# Mutating a minibinder against citrate lyase acyl carrier protein

Our target was a bacterial citrate lyase acyl carrier protein: MRIVKKAQAGTMQSSDLMVFVEPGDDLSVEIESTVKKQFEHLIRQKIDQVLASQGVTAGTVRVTDRGALDYAIEARLETALKRGGEG

We began with this 63-residue minibinder: SILAILKKEYKRYREHYEEHKKEREALAKQGASSPESEELDIILRIAKKALAALEQEIKEEEQ

A model of the two together, with the target as the first chain:
């Protein structure tokens, strides 16, 4: 899929995250999180897994995480991609 | 232990699943589909899959 317009999903609540996506030429992932630095790579791994599963190779993905559960990361990102993507 | 970690994760996931399910049911009583209800439907589907996977892992560890 391709990101073709700006979109967002999620909440800023505890154990949740906000995801913002927009079109771009290169794939850029930006993460702001309340978890400790040693756990930030796990959040990035999950985002990368979802992006790969959806075939996303370009665009900007901005995540504001407040300790999201793994399934919440997947769900909010899938929603934002659906809202910002073709089909 | 691995089992204790899995059971703790299951309980945490279950609690959040039930909260989202209550939110979805409240929106259904209001009637109209909305961007909020569509997002909750995605969350519930993915959380249910995650809970099922955790249940299976716990079963395997208990054997």
């Amino acid at each position: 899929m391709r990101i073709v317009k700006k979109a967002q999903a999620g909440t800023m609540q505890s154990s949740d995250l906000m995801v913002f996506v927009e079109p771009g030429d290169d794939l850029s992932v930006e993460i702001e999180s309340t978890v400790k630095k040693q756990f930030e790579h796990l959040i990035r791994q999950k985002i990368d897994q979802v992006l790969a599963s959806q075939g996303v190779t370009a665009g900007t993905v901005r995540v504001t995480d407040r300790g999201a559960l793994d399934y919440a990361i997947e769900a909010r990102l899938e929603t934002a991609l659906k809202r910002g993507g073709e089909g | 232990s691995i089992l204790a970690i899995l059971k703790k994760e299951y309980k945490r996931y279950r609690e959040h699943y039930e909260e989202h399910k209550k939110e979805r049911e409240a929106l259904a009583k209001q009637g109209a589909s909305s961007p909020e209800s569509e997002e909750l439907d995605i969350i519930l589907r993915i959380a249910k899959k995650a809970l099922a996977a955790l249940e299976q892992e716990i079963k395997e560890e208990e054997q």

The site lay along a target helix running from D70 to R83, bordered by loop residues G10, G67 and L69 and strand residues A9, S15 and D16. The binder faced it with helices 1 and 2.

Every structure and binding effect here was predicted by computer, not measured. Each candidate was compared with the parent sequence, meaning the best design up to that point.

## 1. Y13R

Binder Y13, on helix 1, rested against target L69 and Y71. Replacing it with arginine was expected to hurt badly. No reliable pose emerged, perhaps because a flexible, charged chain substituted poorly for a ring on this hydrophobic patch.

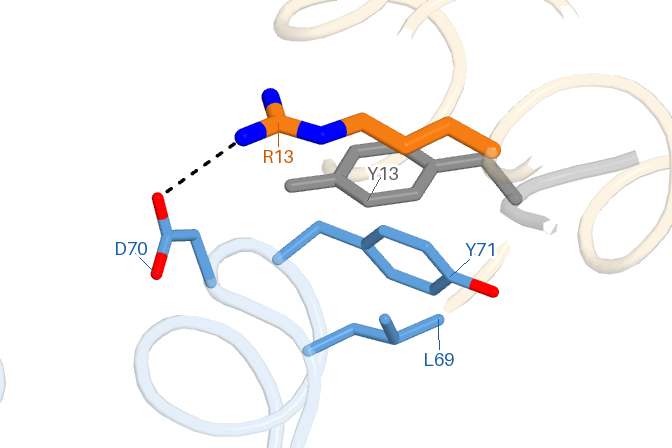
Y13R beside target L69, D70 and Y71, with the old side chain gray, the new one orange and target residues blue. Throughout, dashed lines are the polar contacts of just the one model drawn; the text counts only contacts that most of the models share.

## 2. H20T

Further along helix 1, H20 only grazed target Y71 and R76. With threonine, the modelled interaction got much weaker, and the binder's placement became uncertain. Such faint contacts hardly explained so large a loss.

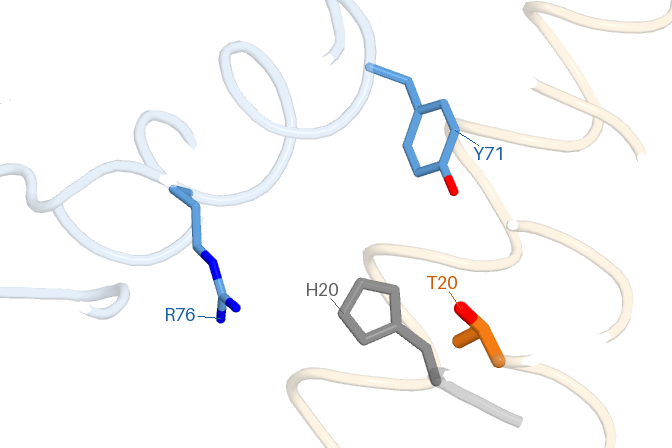
H20T near target Y71 and R76.

## 3. I43D

On binder helix 2, I43 packed against target A75 and R76. The aspartate candidate was expected to be a far weaker binder. It had no dependable pose, possibly reflecting the cost of burying a charge.

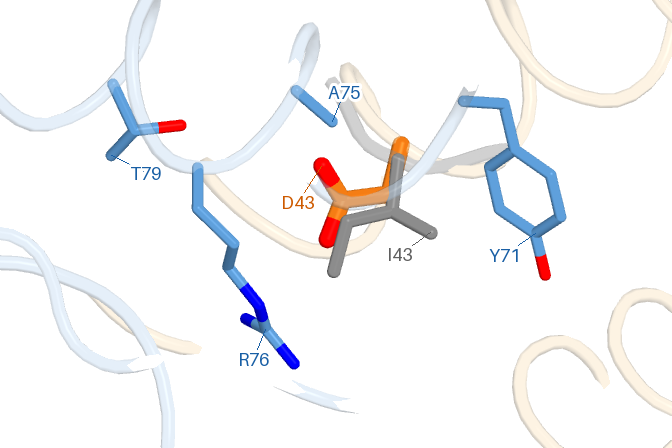
I43D overlaid on the parent's pose, with target Y71, A75, R76 and T79.

## 4. I43K

Next, the same isoleucine against target A75 and R76 became lysine. This was also expected to hurt severely. Again the pose was unresolved, suggesting that neither charge could replace the hydrophobic packing.

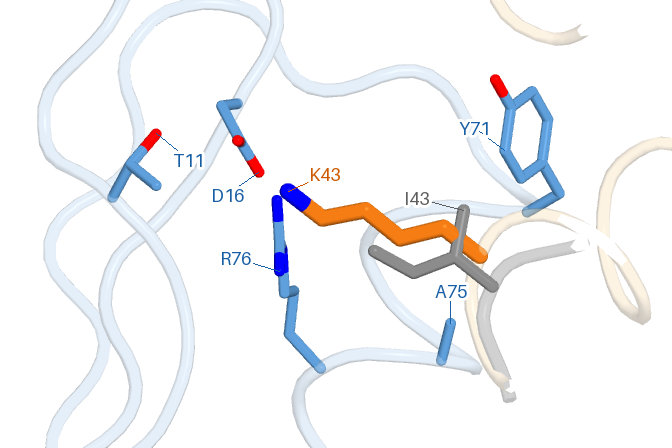
I43K overlaid on the parent's pose, with target T11, D16, Y71, A75 and R76.

## 5. E39W

Binder E39, on helix 2, formed salt bridges with target R76 and R83, hydrogen-bonded to the G10 backbone, and packed on A9, R76 and T79. Tryptophan made the modelled interaction far weaker. No convincing complex formed, probably because a bulky neutral ring could not sustain that polar network.

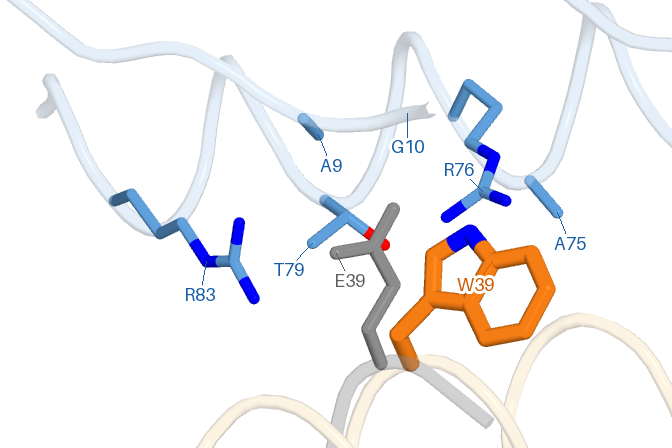
E39W among target A9, G10, A75, R76, T79 and R83.

## 6. H16I

Binder H16, on helix 1, lay against target L69. Isoleucine was expected to make little difference. It packed on target Y71 instead, while binder Y13, P35 and E39 lost contacts with target L69, R83 and A9, respectively. Gains and losses may have cancelled. We kept the parent sequence.

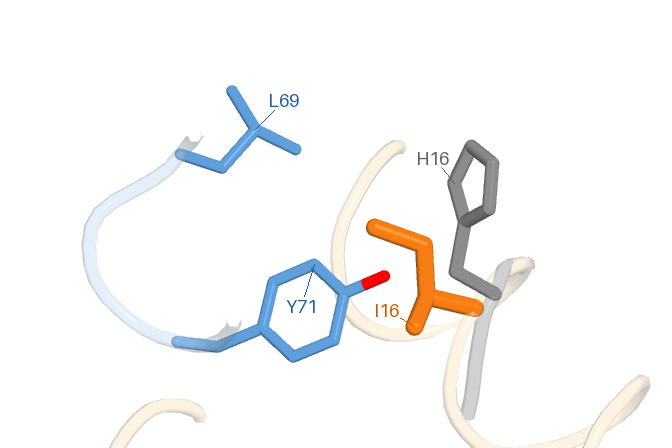
H16I near target L69 and Y71, with the parent overlaid on the new pose.

## 7. I43Q

We returned to binder I43 and its packing on target A75 and R76. With glutamine, the modelled interaction weakened sharply. The pose was again doubtful, so even an uncharged polar group seemed unsuitable here.

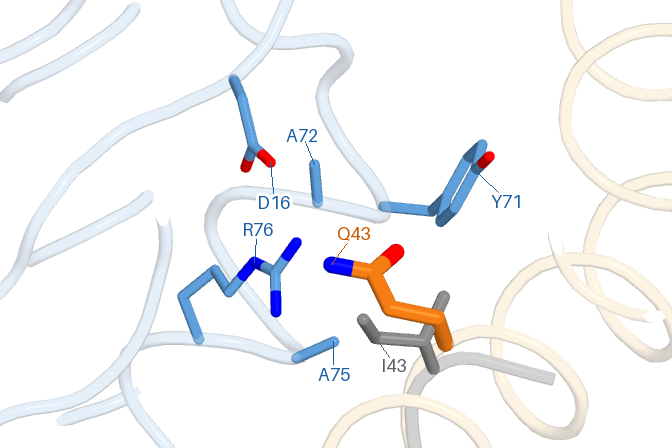
I43Q overlaid on the parent's pose, with target D16, Y71, A72, A75 and R76.

## 8. E39V

Here valine replaced the binder glutamate bridging target R76 and R83. The candidate was expected to be a much weaker binder, and it lacked a trustworthy pose. Both small and large hydrophobic replacements had now fared poorly, pointing to the carboxylate's importance.

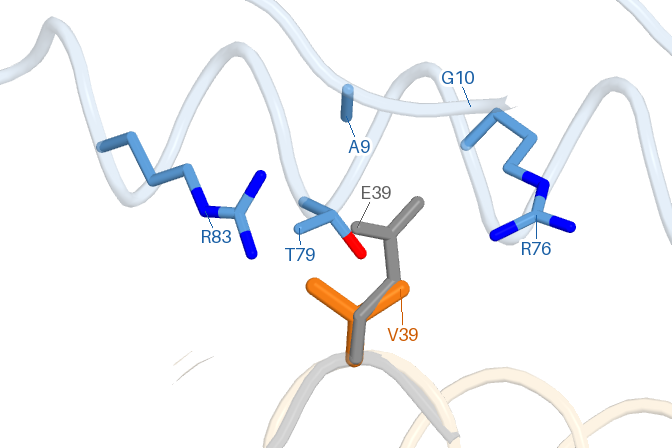
E39V overlaid on the parent's pose, with target A9, G10, R76, T79 and R83.

## 9. K49R

Binder K49, on helix 2, made a salt bridge with target E74. Arginine left the modelled interaction essentially unchanged. The bridge survived, so either positive side chain apparently served. The parent sequence kept its lysine.

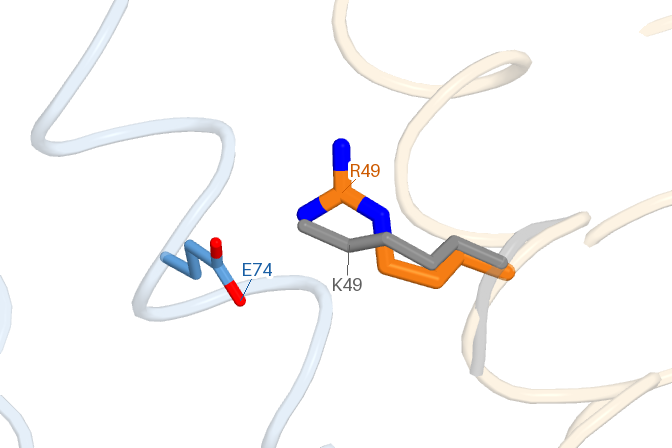
K49R beside target E74.

## 10. R45T

One turn earlier, binder R45 paired with target E78. The threonine mutation was expected to hurt. No pose could be trusted, and a short neutral side chain presumably could not make up for the salt bridge.

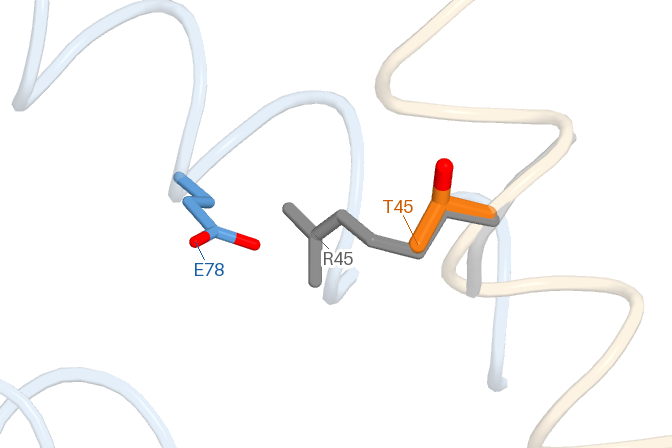
R45T beside target E78.

## 11. Y13F

This mutation removed only the hydroxyl from binder Y13, which packed on target L69 and Y71. The modelled interaction got weaker, though less drastically than with arginine. The pose was uncertain. The ring may have preserved some packing, but the contacts did not reveal why the hydroxyl mattered.

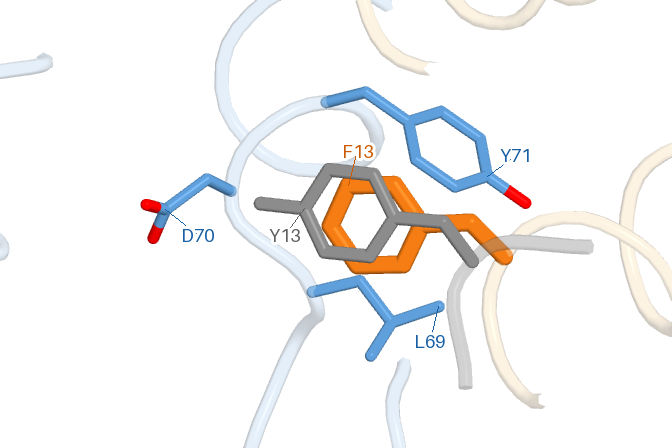
Y13F beside target L69, D70 and Y71.

## 12. H16K

Binder H16, touching target L69, now became lysine. This was expected to help. K16 still packed on L69, although binder R12 no longer did, and binder H20 gained packing and a hydrogen bond with target Y71. The benefit may therefore have come through a neighbor. This candidate became the parent sequence.

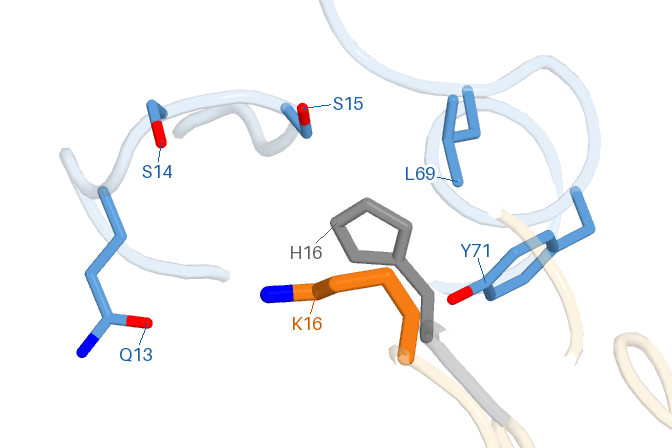
H16K with target Q13, S14, S15, L69 and Y71.

## 13. Y17E

Binder Y17, on helix 1, merely brushed target Y71. With glutamate, the modelled interaction got stronger. E17 hardly touched Y71 either, but binder K16 gained hydrogen bonds to target Q13 and the S14 backbone. Binder R12 regained target L69, while binder H20 lost its hold on Y71. The effect seemed indirect, and we carried Y17E forward alongside H16K.

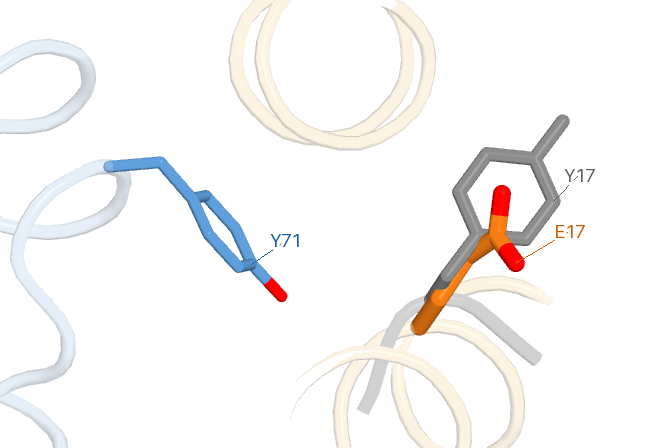
Y17E near target Y71.

## 14. K49L

In this parent sequence, binder K49 made only marginal contact with target E74. The leucine candidate was expected to be a weaker binder. L49 found no consistent target contact. Since arginine had been tolerated earlier, positive charge near E74 perhaps mattered even without a steady bridge.

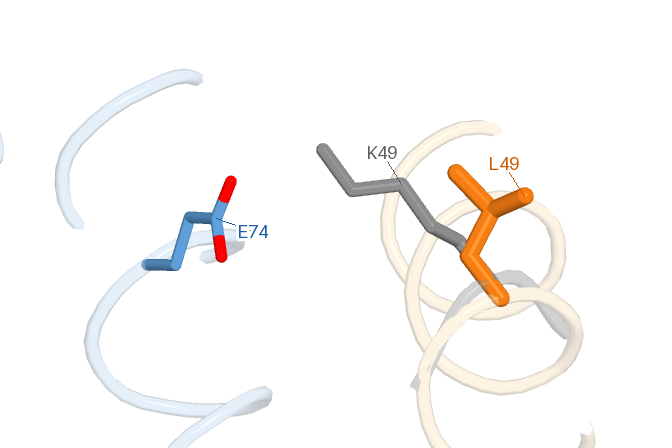
K49L near target E74.

## 15. H20E

Binder H20 now just skimmed target D16 and R76. Glutamate was expected to help greatly. E20 packed on target Y71 and hydrogen-bonded to it. Meanwhile, binder K16 traded its bonds to target Q13 and S14 for packing on S15 and D16 and a salt bridge with D16. Glutamate plausibly offered a reach and a charged hydrogen-bond acceptor that threonine had lacked. H20E joined the parent sequence.

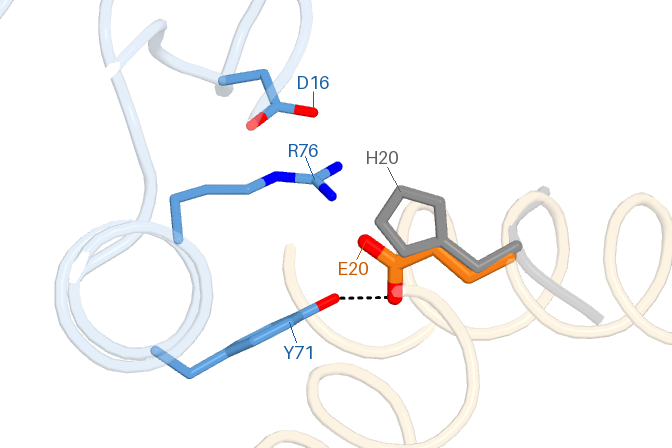
H20E with target D16, Y71 and R76.

## 16. E36G

Binder E36, on helix 2, barely reached target R83. Glycine made the modelled interaction much weaker. G36 had no lasting target contact, and the binder shifted. Its L6 and E9 met target Y71, while its Y13 left target L69 and its K16 lost packing on target S15 and D16. Glycine may have loosened the helix, or the lost negative charge may have mattered.

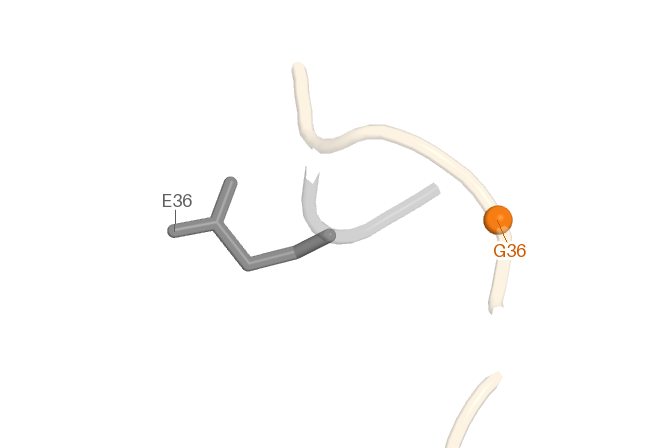
E36G with the parent overlaid on the new pose and no target residue near enough to draw.

## 17. I42L

Binder I42, on helix 2, packed against target T79. Its isomer leucine was expected to hurt. L42 only brushed target A75, E78 and T79. Binder R45 lost its bridge to target E78, and binder E39 its packing on target R83, although binder K16 and E23 gained hydrogen bonds to target Q13. Isoleucine's branching probably fitted better.

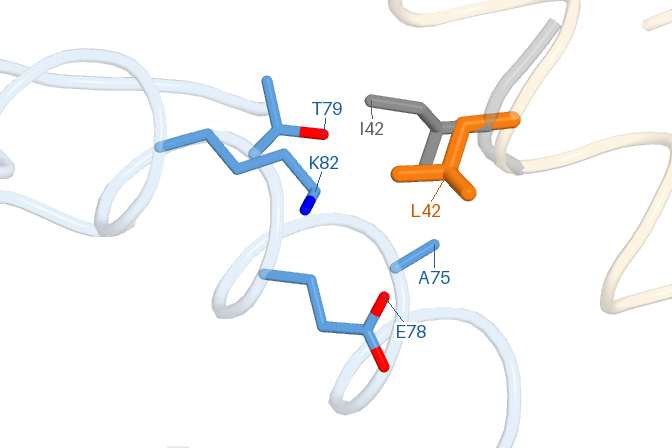
I42L with target A75, E78, T79 and K82.

## What the target wanted

The best design was candidate 15, carrying H16K, Y17E and H20E: SILAILKKEYKRYREKEEEEKKEREALAKQGASSPESEELDIILRIAKKALAALEQEIKEEEQ

It was expected to be a far stronger binder than the starting design, and its interface was predicted with confidence.

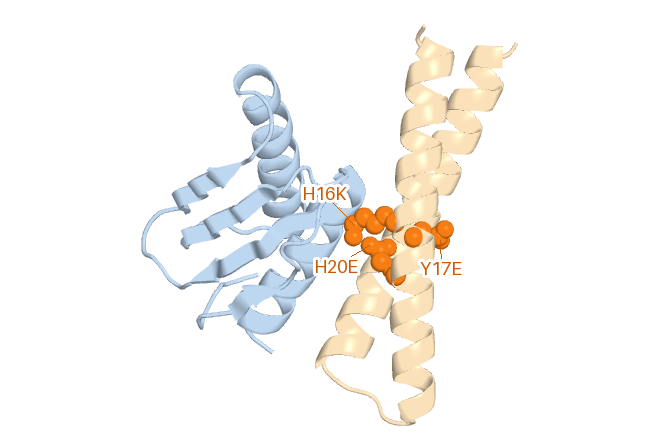
The final complex, with the target pale blue, the binder pale orange and mutated side chains as orange spheres.

The predictions favored a hydrophobic center around target L69, Y71, A75 and T79, covered by binder Y13, I42, I43 and I46. Tyrosine at 13 and isoleucine at 42 outperformed even close relatives. Small binder residues A47 and A50 also lay against Y71, though neither they nor I46 were varied.

Around that center, the predictions favored complementary charges: binder E39 for target R76 and R83, binder R45 for target E78, and a positive residue at binder position 49 near target E74. On helix 1, they favored K16 reaching target D16, despite the nearby positive charge of target R76, with E17 and E20 beside target Y71. In the final model, E17 hydrogen-bonded to Y71 through a backbone contact.

They disfavored polar or charged residues at binder position 43, hydrophobic ones at 39 and 49, threonine at 20 and 45, and glycine at 36. Even positions that scarcely touched the target could change the predicted binding considerably.